Editing a small helical binder against a flavin reductase

The target is a flavin reductase from Micromonospora arborensis, or possibly one domain of it, with this sequence: MTGTDVLTTWPTSSAYRSAARTFASGVTVVSTRYRGQVEAKTVSAFCSLSLEPAMVSVAIGTNSPLIWAIRSTRRFGISVLHDSQPDVSRHFARSAADRPDETLPDFVDTGGTPVLADCLSWFTCELAAAVPAGDHQILIGHVTDVETRPGRPLIHHGGGYRCLGPDLETTT

The starting design is a minibinder of 67 residues: SYSEEEKKEIKKEMTKLINAIFDMLDKGLITDEELEEFIEILLEYKDKEAEAIKAVPDYVKEYLKNQ

Predicted structure:
């Protein structure tokens, strides 16, 4: 007879994280300006959701102050990180109370929405919907502006940061 | 200090409370001003989830119990 584990009908957190880490992703910082302060959080759960109309989604933990700030401001920026920016990613992955005092790239307001001054690309968004999903909310944004710059993305895979490798289509 | 099991339960309770606040907002049961007051409480007690839970007004907790 097994013990009390019958009440857990889904995988352990460790098993879930191990599987999820096999899916490579870019890395973003999601941000808004609330009461004069930038609230920001590293997010790898980004999706280019729709082309017409231009929409994106990000998934953010429900307990993050960023959710509250965005629900109030109804606007957010998404900054896609360069492969030179793993320290930026680590910084904004921490809660604000745990962040060290260190020099990081500045945020700049574009159309009333902060994005990183130094990033591979950015999106500015109006909040279209917030959908509860377990311990996260999926924030759906209507894209109002974008910019892309030269460079290569920061990759997250296997619980670590990676650079983009050579193109596989080389045929010589 | 809290055990790992207690921390997990506190986090689950906090998630339910925050979702209840937003459900109340979406249903028009609280005003934008009341939302701002709740955000003040949650920000004041950032990283102190057990204390934040205690500081939220009882009618939000009653709403959650009645769901």
């Amino acid at each position: 007879m097994t013990g009390t584990d019958v009440l857990t009908t889904w995988p352990t957190s460790s098993a879930y994280r191990s599987a999820a880490r096999t899916f490579a992703s870019g890395v973003t910082v999601v941000s808004t300006r609330y009461r004069g302060q930038v609230e920001a959080k590293t997010v790898s759960a980004f999706c280019s959701l729709s082309l017409e109309p231009a929409m994106v989604s990000v998934a953010i933990g429900t307990n993050s102050p960023l959710i509250w700030a965005i629900r109030s401001t109804r606007r957010f920026g998404i900054s896609v990180l360069h492969d030179s920016q793993p320290d930026v990613s680590r910084h904004f992955a921490r809660s604000a109370a745990d962040r060290p005092d260190e020099t990081l790239p500045d945020f700049v307001d574009t159309g009333g929405t902060p994005v990183l001054a130094d990033c591979l690309s950015w999106f500015t968004c109006e909040l279209a919907a917030a959908v509860p999903a377990g311990d996260h909310q999926i924030l759906i944004g209507h894209v109002t502006d974008v910019e892309t710059r030269p460079g290569r993305p920061l990759i997250h895979h296997g619980g670590g940061y990676r650079c983009l490798g050579p193109d596989l289509e080389t045929t010589t | 200090s809290y055990s790992e099991e207690e921390k997990k339960e506190i986090k689950k309770e906090m998630t339910k409370l925050i979702n209840a606040i937003f459900d109340m907002l979406d249903k028009g049961l609280i005003t934008d001003e009341e939302l701002e007051e709740f955000i003040e409480i949650l920000l004041e007690y950032k990283d102190k989830e057990a204390e934040a839970i205690k500081a939220v007004p009882d009618y939000v907790k009653e709403y959650l119990k009645n769901q």

The site of interest on the target includes a helical stretch bearing P65, I67, W68, A69, R71 and S72. Nearby strands contribute Y34, E39 and Q137, and loops add R35, T62, N63 and R74. Every structure described here, and every gain, loss or tie in binding, is computed rather than measured. Each round makes an edit to the best design so far, called the parent, and is judged against it.

Round 1 tries T15->S in the binder's first helix, and for binding to the target it is predicted to be inconsequential. Serine keeps threonine's hydroxyl and drops its methyl group. Neither the starting design nor the variant can be placed on the target reliably, so there are no contacts to compare. The starting design remains the parent.

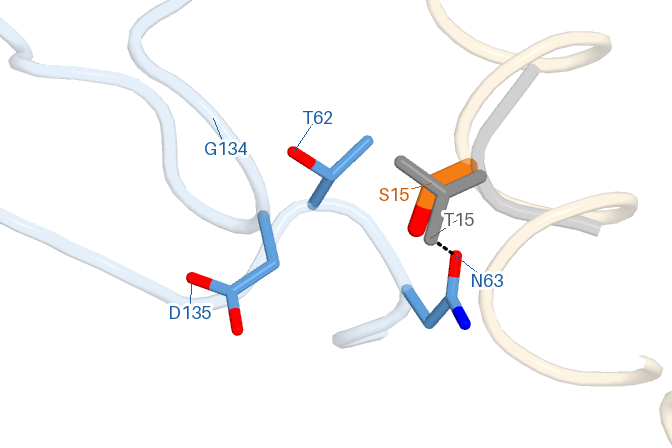
T15->S on the binder, with the old side chain in gray, the new one in orange and target residues T62, N63, G134 and D135 in blue. Each close-up shows one of several predicted models, with close polar atoms joined by dashes; the text goes by what most predictions agree on, which may be fewer bonds.

What is modeled in round 2 is E36->A, in the second helix, and it appears to impair binding. The edit trades a long, negatively charged side chain for a methyl group. With the binder's position uncertain both before and after, no particular contact can be blamed. The glutamate stays.

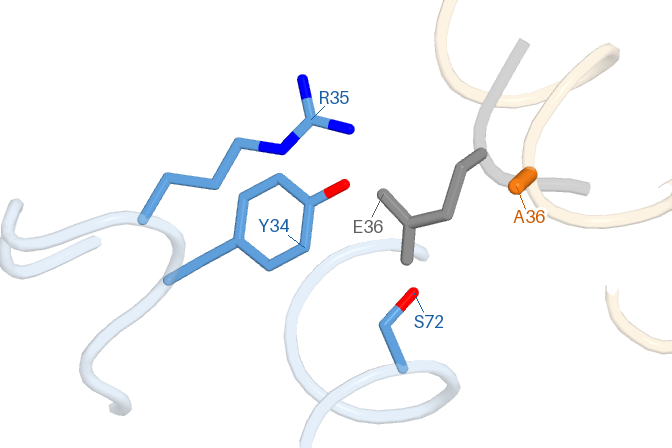
The binder's E36->A edit, shown with target residues Y34, R35 and S72.

Carrying L43->M in round 3, the binder is greatly improved in predicted binding. The design now settles into a definite position, with M43, on the second helix, lying against the target's Y34, P65, W68 and A69. Leucine and methionine are both hydrophobic and similar in volume, but leucine forks near its tip, while methionine is longer, unbranched and more flexible. That reach probably lets it follow a surface made of aromatic rings and small nonpolar side chains. This variant becomes the parent.

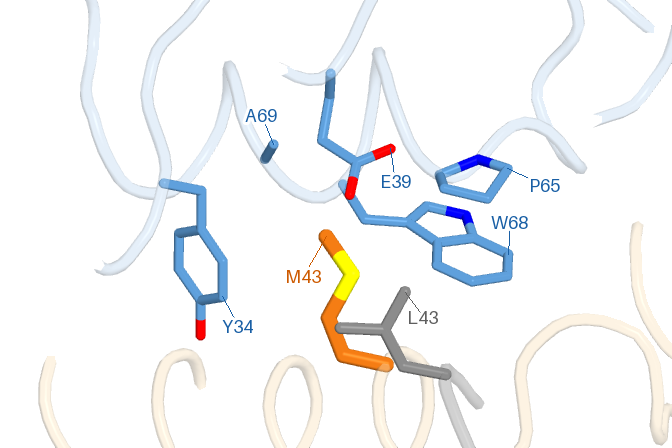
The binder's L43->M edit, shown with target residues Y34, E39, P65, W68 and A69.

In round 4, what I39->V does to predicted binding is improve it. Binder position 39 lies one helical turn from M43. The isoleucine rests on the target's Y34, W68 and S72, and the valine, one carbon smaller, keeps Y34 and W68 while letting go of S72. Elsewhere, the binder's F22 now meets the target's W68, and the binder's E36 gains a hydrogen bond to the target's Y34. A plausible reading is that trimming this side chain lets its neighbors settle closer. V39 is carried forward along with M43.

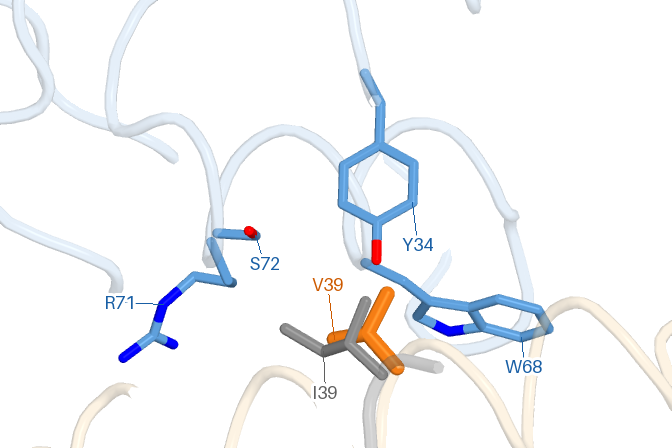
The binder's I39->V edit, shown with target residues Y34, W68, R71 and S72.

Round 5 alters the binder by T15->D, and its modeled grip on the target loosens sharply. In this parent, T15 sits against the target's T62 and hydrogen bonds to the target's N63. Aspartate keeps a hydrogen bond to N63 but gives up the contact with T62, and a backbone hydrogen bond between the binder's K11 and N63 also disappears. The likely costs are the lost packing and a charge held close to an uncharged stretch of loop. Serine was tried before the binder had a settled position, so that tie says little about this contact. The edit is dropped.

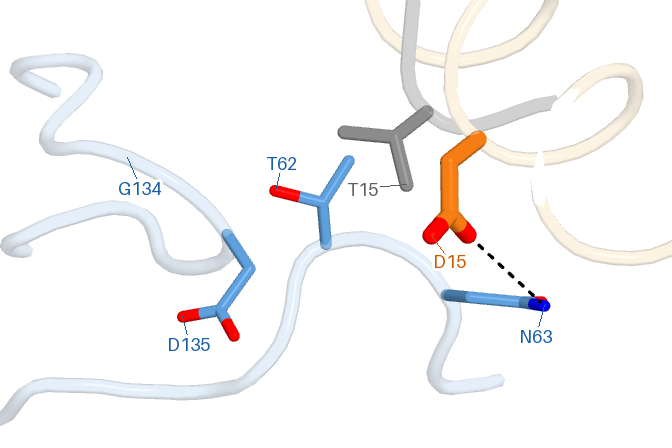
The binder's T15->D edit, shown with target residues T62, N63, G134 and D135.

Under L42->Q, in round 6, predicted binding is far worse. L42, next to M43 on the second helix, leans on the target's W68, and the glutamine does too. The surroundings shift, however. The binder's I21 and F38 come against W68 and its F22 reaches the target's I67, while the binder's K11, N19 and D32 lose their polar links to the target's N63, Q137 and R74, respectively. An amide is costly to take out of water, so it is probably a poor substitute for leucine against a tryptophan ring. The parent keeps L42.

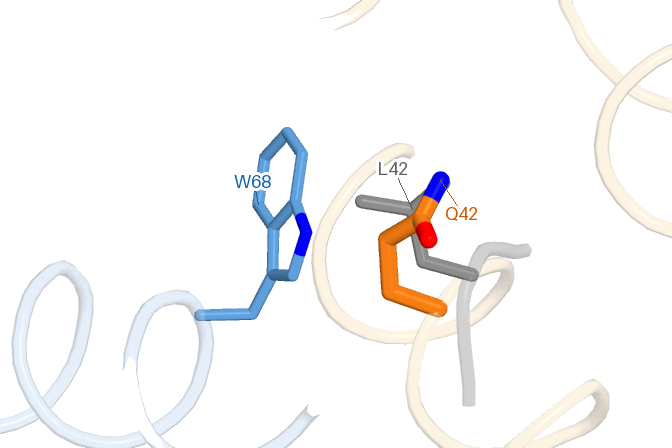
The binder's L42->Q edit, shown with target residue W68.

Round 7 tries L42->K, which is predicted to be very harmful to binding. Where the leucine had a defined seat on the target's W68, the lysine variant has no dependable placement at all. Lysine has a long hydrocarbon stem, but its charged tip needs water or a partner, and this spot may offer neither. Together with the glutamine result, this suggests a preference for a nonpolar side chain. The parent is unchanged.

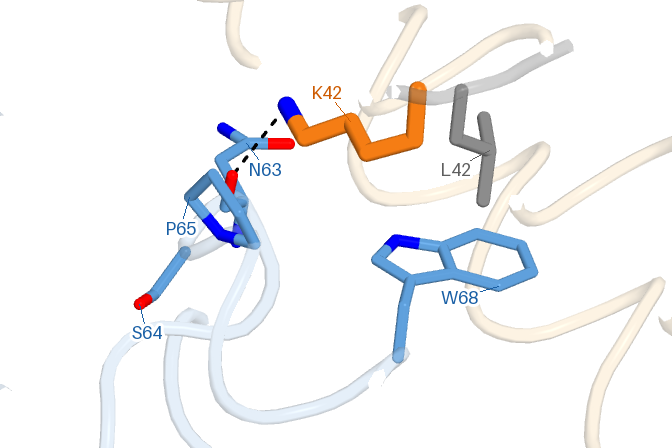
The binder's L42->K edit, shown with target residues N63, S64, P65 and W68.

The edit modeled in round 8 is F22->Y, and it appears to impair binding severely. From the first helix, F22 contacts the target's W68, R71 and Q137. Tyrosine holds on to R71 and Q137 but loses W68. The binder's T15 also comes off the target's T62, and its E36 loses the hydrogen bond to the target's Y34. Since the only addition is a hydroxyl, there may be no room or partner for one at the tip of the ring, forcing a shift felt on both helices. Phenylalanine stays.

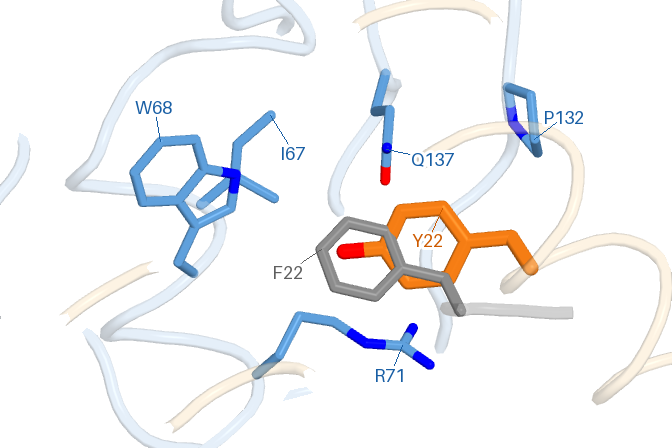
The binder's F22->Y edit, shown with target residues I67, W68, R71, P132 and Q137.

With L25->M in round 9, the binder is predicted to bind far more weakly than the parent. L25, on the first helix, only grazes the target's R71 and R74, and methionine makes no lasting contact with the target. So small a change in contacts does not explain so large a loss. The same swap that helped at binder position 43 is rejected here.

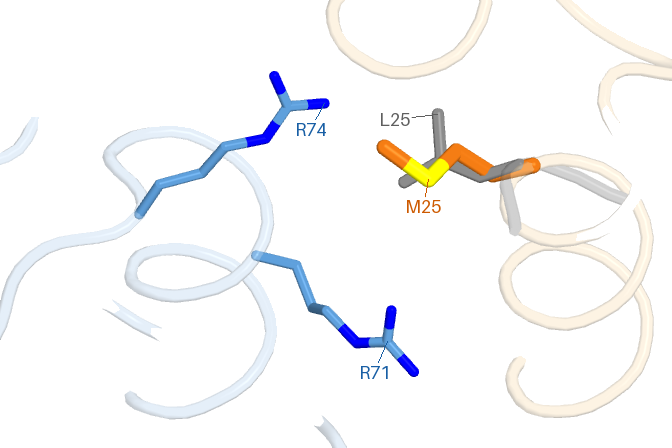
The binder's L25->M edit, shown with target residues R71 and R74.

In round 10, what L42->F does to predicted binding is essentially nothing. Phenylalanine lies against the target's W68, as leucine does. The binder gains a backbone hydrogen bond between its T15 and the target's N63, a contact from its F38 to W68, and a hydrogen bond from its D47 to the backbone of the target's A97. In exchange, its I18 leaves N63, its N19 loses the hydrogen bond to the target's Q137, and its D26 loses a salt bridge to the target's R71. A larger hydrophobic side chain seems acceptable here, with gains and losses roughly cancelling. The parent stays as it is.

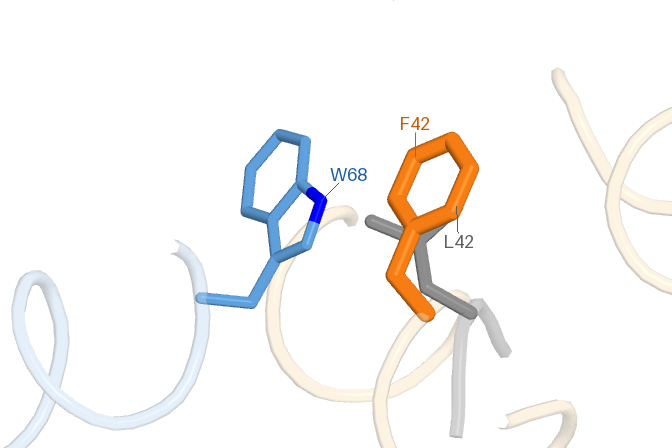
The binder's L42->F edit, shown with target residue W68.

Round 11 changes the binder by L25->I, and its computed hold on the target becomes much looser. Like methionine, isoleucine fails to keep leucine's light touch on the target's R71 and R74. This time other parts of the first helix let go as well, with the binder's K11, T15 and N19 losing contacts to the target's N63, T62 and Q137, respectively. Leucine's particular shape may help position this helix, although the contacts do not establish that. L25 is retained.

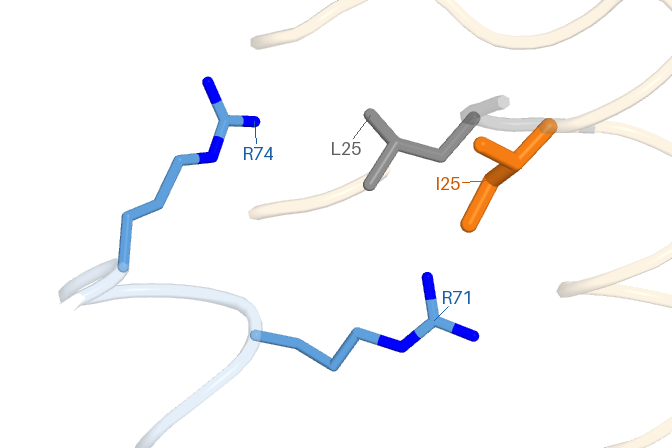
The binder's L25->I edit, shown with target residues R71 and R74.

Under E36->Y, in round 12, binding is expected to be far worse. In the parent, E36 hydrogen bonds to the target's Y34 and S72 and forms a salt bridge with the target's R35. With tyrosine, the binder no longer finds a well-defined position. A carboxylate can accept hydrogen bonds from hydroxyls while pairing with an arginine, a combination that a bulky neutral ring is unlikely to reproduce. Alanine also lost ground here, though on an earlier parent. The edit is discarded.

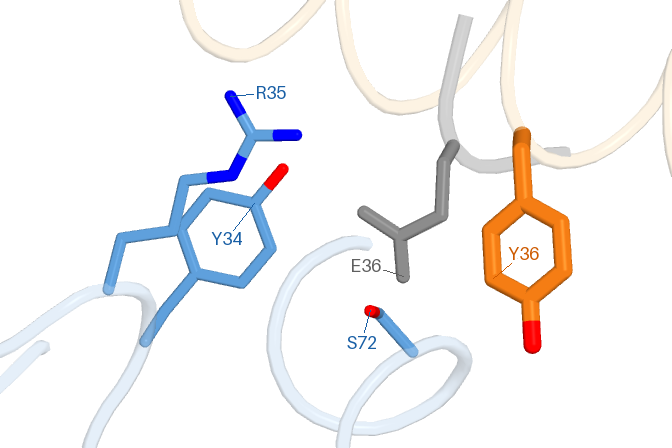
The binder's E36->Y edit, shown with target residues Y34, R35 and S72.

Round 13 tries L42->A, and for predicted binding it is harmful, though less so than glutamine or lysine. Alanine still touches the target's W68. Much as with glutamine, the binder's I21 and F38 move onto W68 and its F22 onto the target's I67, while its N19 and D32 lose their links to the target's Q137 and R74. Across the variants at this position, the simplest inference is that losing hydrophobic bulk costs something and adding polarity costs more. Leucine stays.

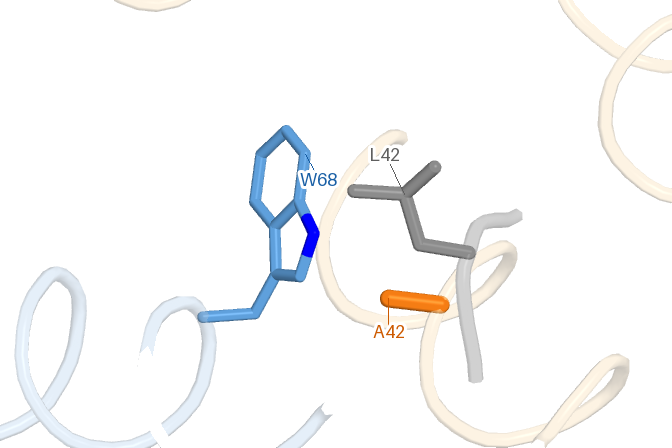
The binder's L42->A edit, shown with target residue W68.

What is modeled in round 14 is L35->F, and it appears to enhance binding. Early in the binder's second helix, L35 only brushes the target's R71 and S72, whereas phenylalanine sits against both. The binder's F22 also shifts, leaving the target's W68 for I67, so losing W68 is unlikely to be the whole story behind F22->Y. The larger, flat ring at binder position 35 probably fills space that leucine leaves open, and aromatic rings often lie well against arginine. F35 joins V39 and M43 in the new parent.

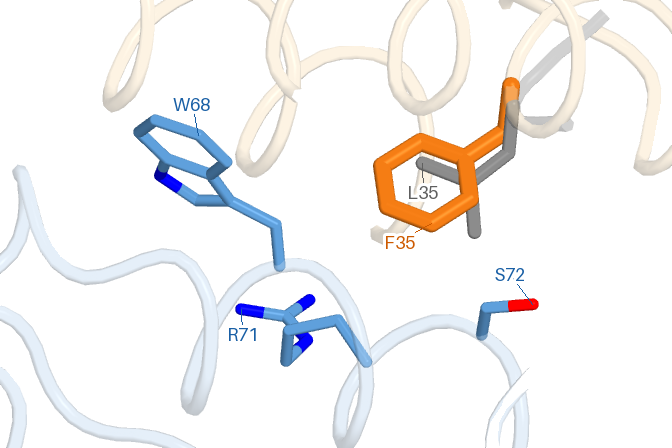
The binder's L35->F edit, shown with target residues W68, R71 and S72.

Carrying K46->W in round 15, the binder is impaired in predicted binding. K46, in the loop after the second helix, lays its stem along the target's P65 and W68 and forms a salt bridge with the target's E39. Tryptophan keeps P65 and W68 and extends to the target's S95, A96 and A97, and the binder's E40 gains a hydrogen bond to the target's Y34. The salt bridge is gone, however, and the broader footprint apparently does not make up for it. The lysine is kept.

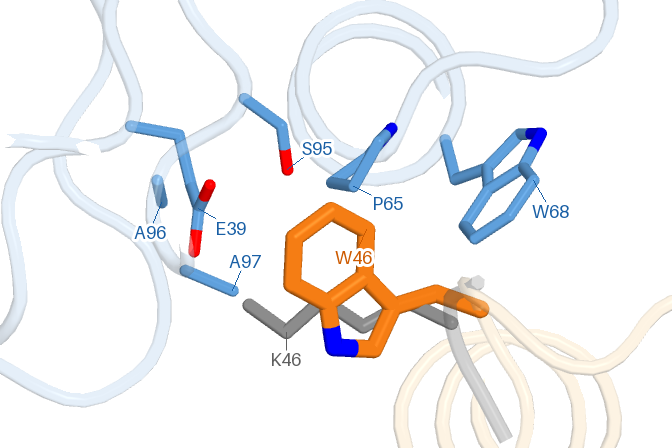
The binder's K46->W edit, shown with target residues E39, P65, W68, S95, A96 and A97.

In round 16, what M43->K does to predicted binding is reduce it greatly. In this parent, M43 nestles among the target's Y34, E39, P65, W68 and A69. Lysine forms a salt bridge with E39 but keeps only W68 as a packing partner. Meanwhile the binder's K46 loses its own bridge to E39, and its T15 loses the hydrogen bond to the target's N63. The edit seems to give up a close hydrophobic fit for a charge pair that the binder already had, and it is not adopted.

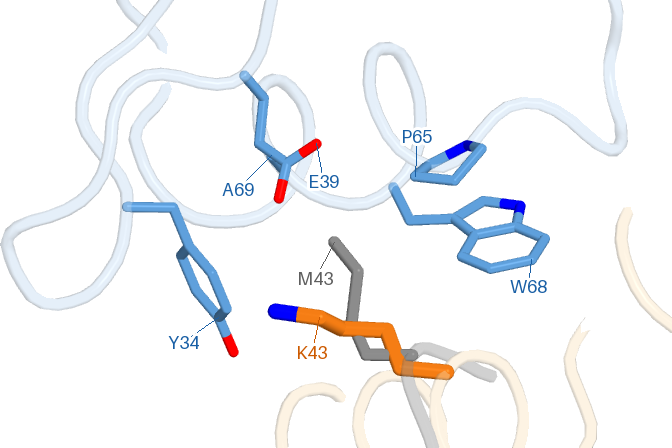
The binder's M43->K edit, shown with target residues Y34, E39, P65, W68 and A69.

The best design overall carries L43->M, I39->V and L35->F. It is predicted to bind far better than the start, with a confidently modeled interface, and its sequence is: SYSEEEKKEIKKEMTKLINAIFDMLDKGLITDEEFEEFVEILMEYKDKEAEAIKAVPDYVKEYLKNQ

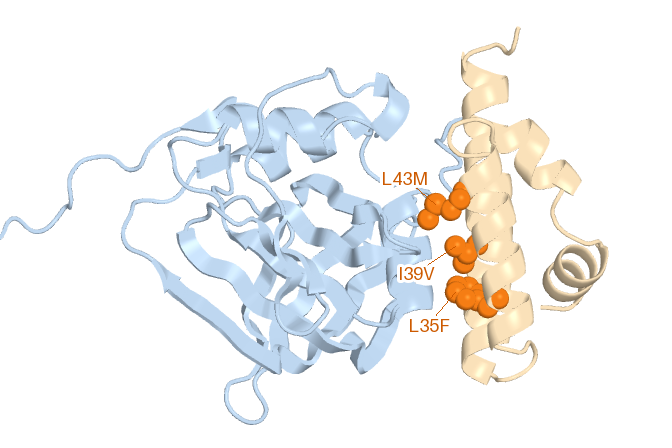
The whole final complex, with the target in pale blue, the binder in pale orange and the side chains that differ from the start as orange spheres.

What the predictions favor against this target is a closely fitted hydrophobic face around its W68. On the binder's second helix, that means a flexible methionine at 43 for the patch formed by the target's Y34, P65, W68 and A69, a compact valine at 39, a sizeable nonpolar residue such as leucine or phenylalanine at 42, and a phenylalanine at 35 against the target's R71 and S72. On the first helix, they favor phenylalanine at 22, leucine at 25 despite its slight contact, and a small neutral threonine at 15 beside the target's T62 and N63.

Around that core, the predictions favor matched polar partners: a binder glutamate at 36 for the target's Y34, R35 and S72, and a binder lysine at 46 for the target's E39. The binder's I18 adds packing, and its N19, D26, D32 and E40 pair with the target's Q137, R71, R74 and R35, respectively, though none of these is tested by an edit. The changes to avoid on the binder are those that put a charge at 15, 42 or 43, add polarity at 22 or 42, shrink 42 to alanine, reshape the leucine at 25, or trade the charge pairs at 36 and 46 for aromatic bulk.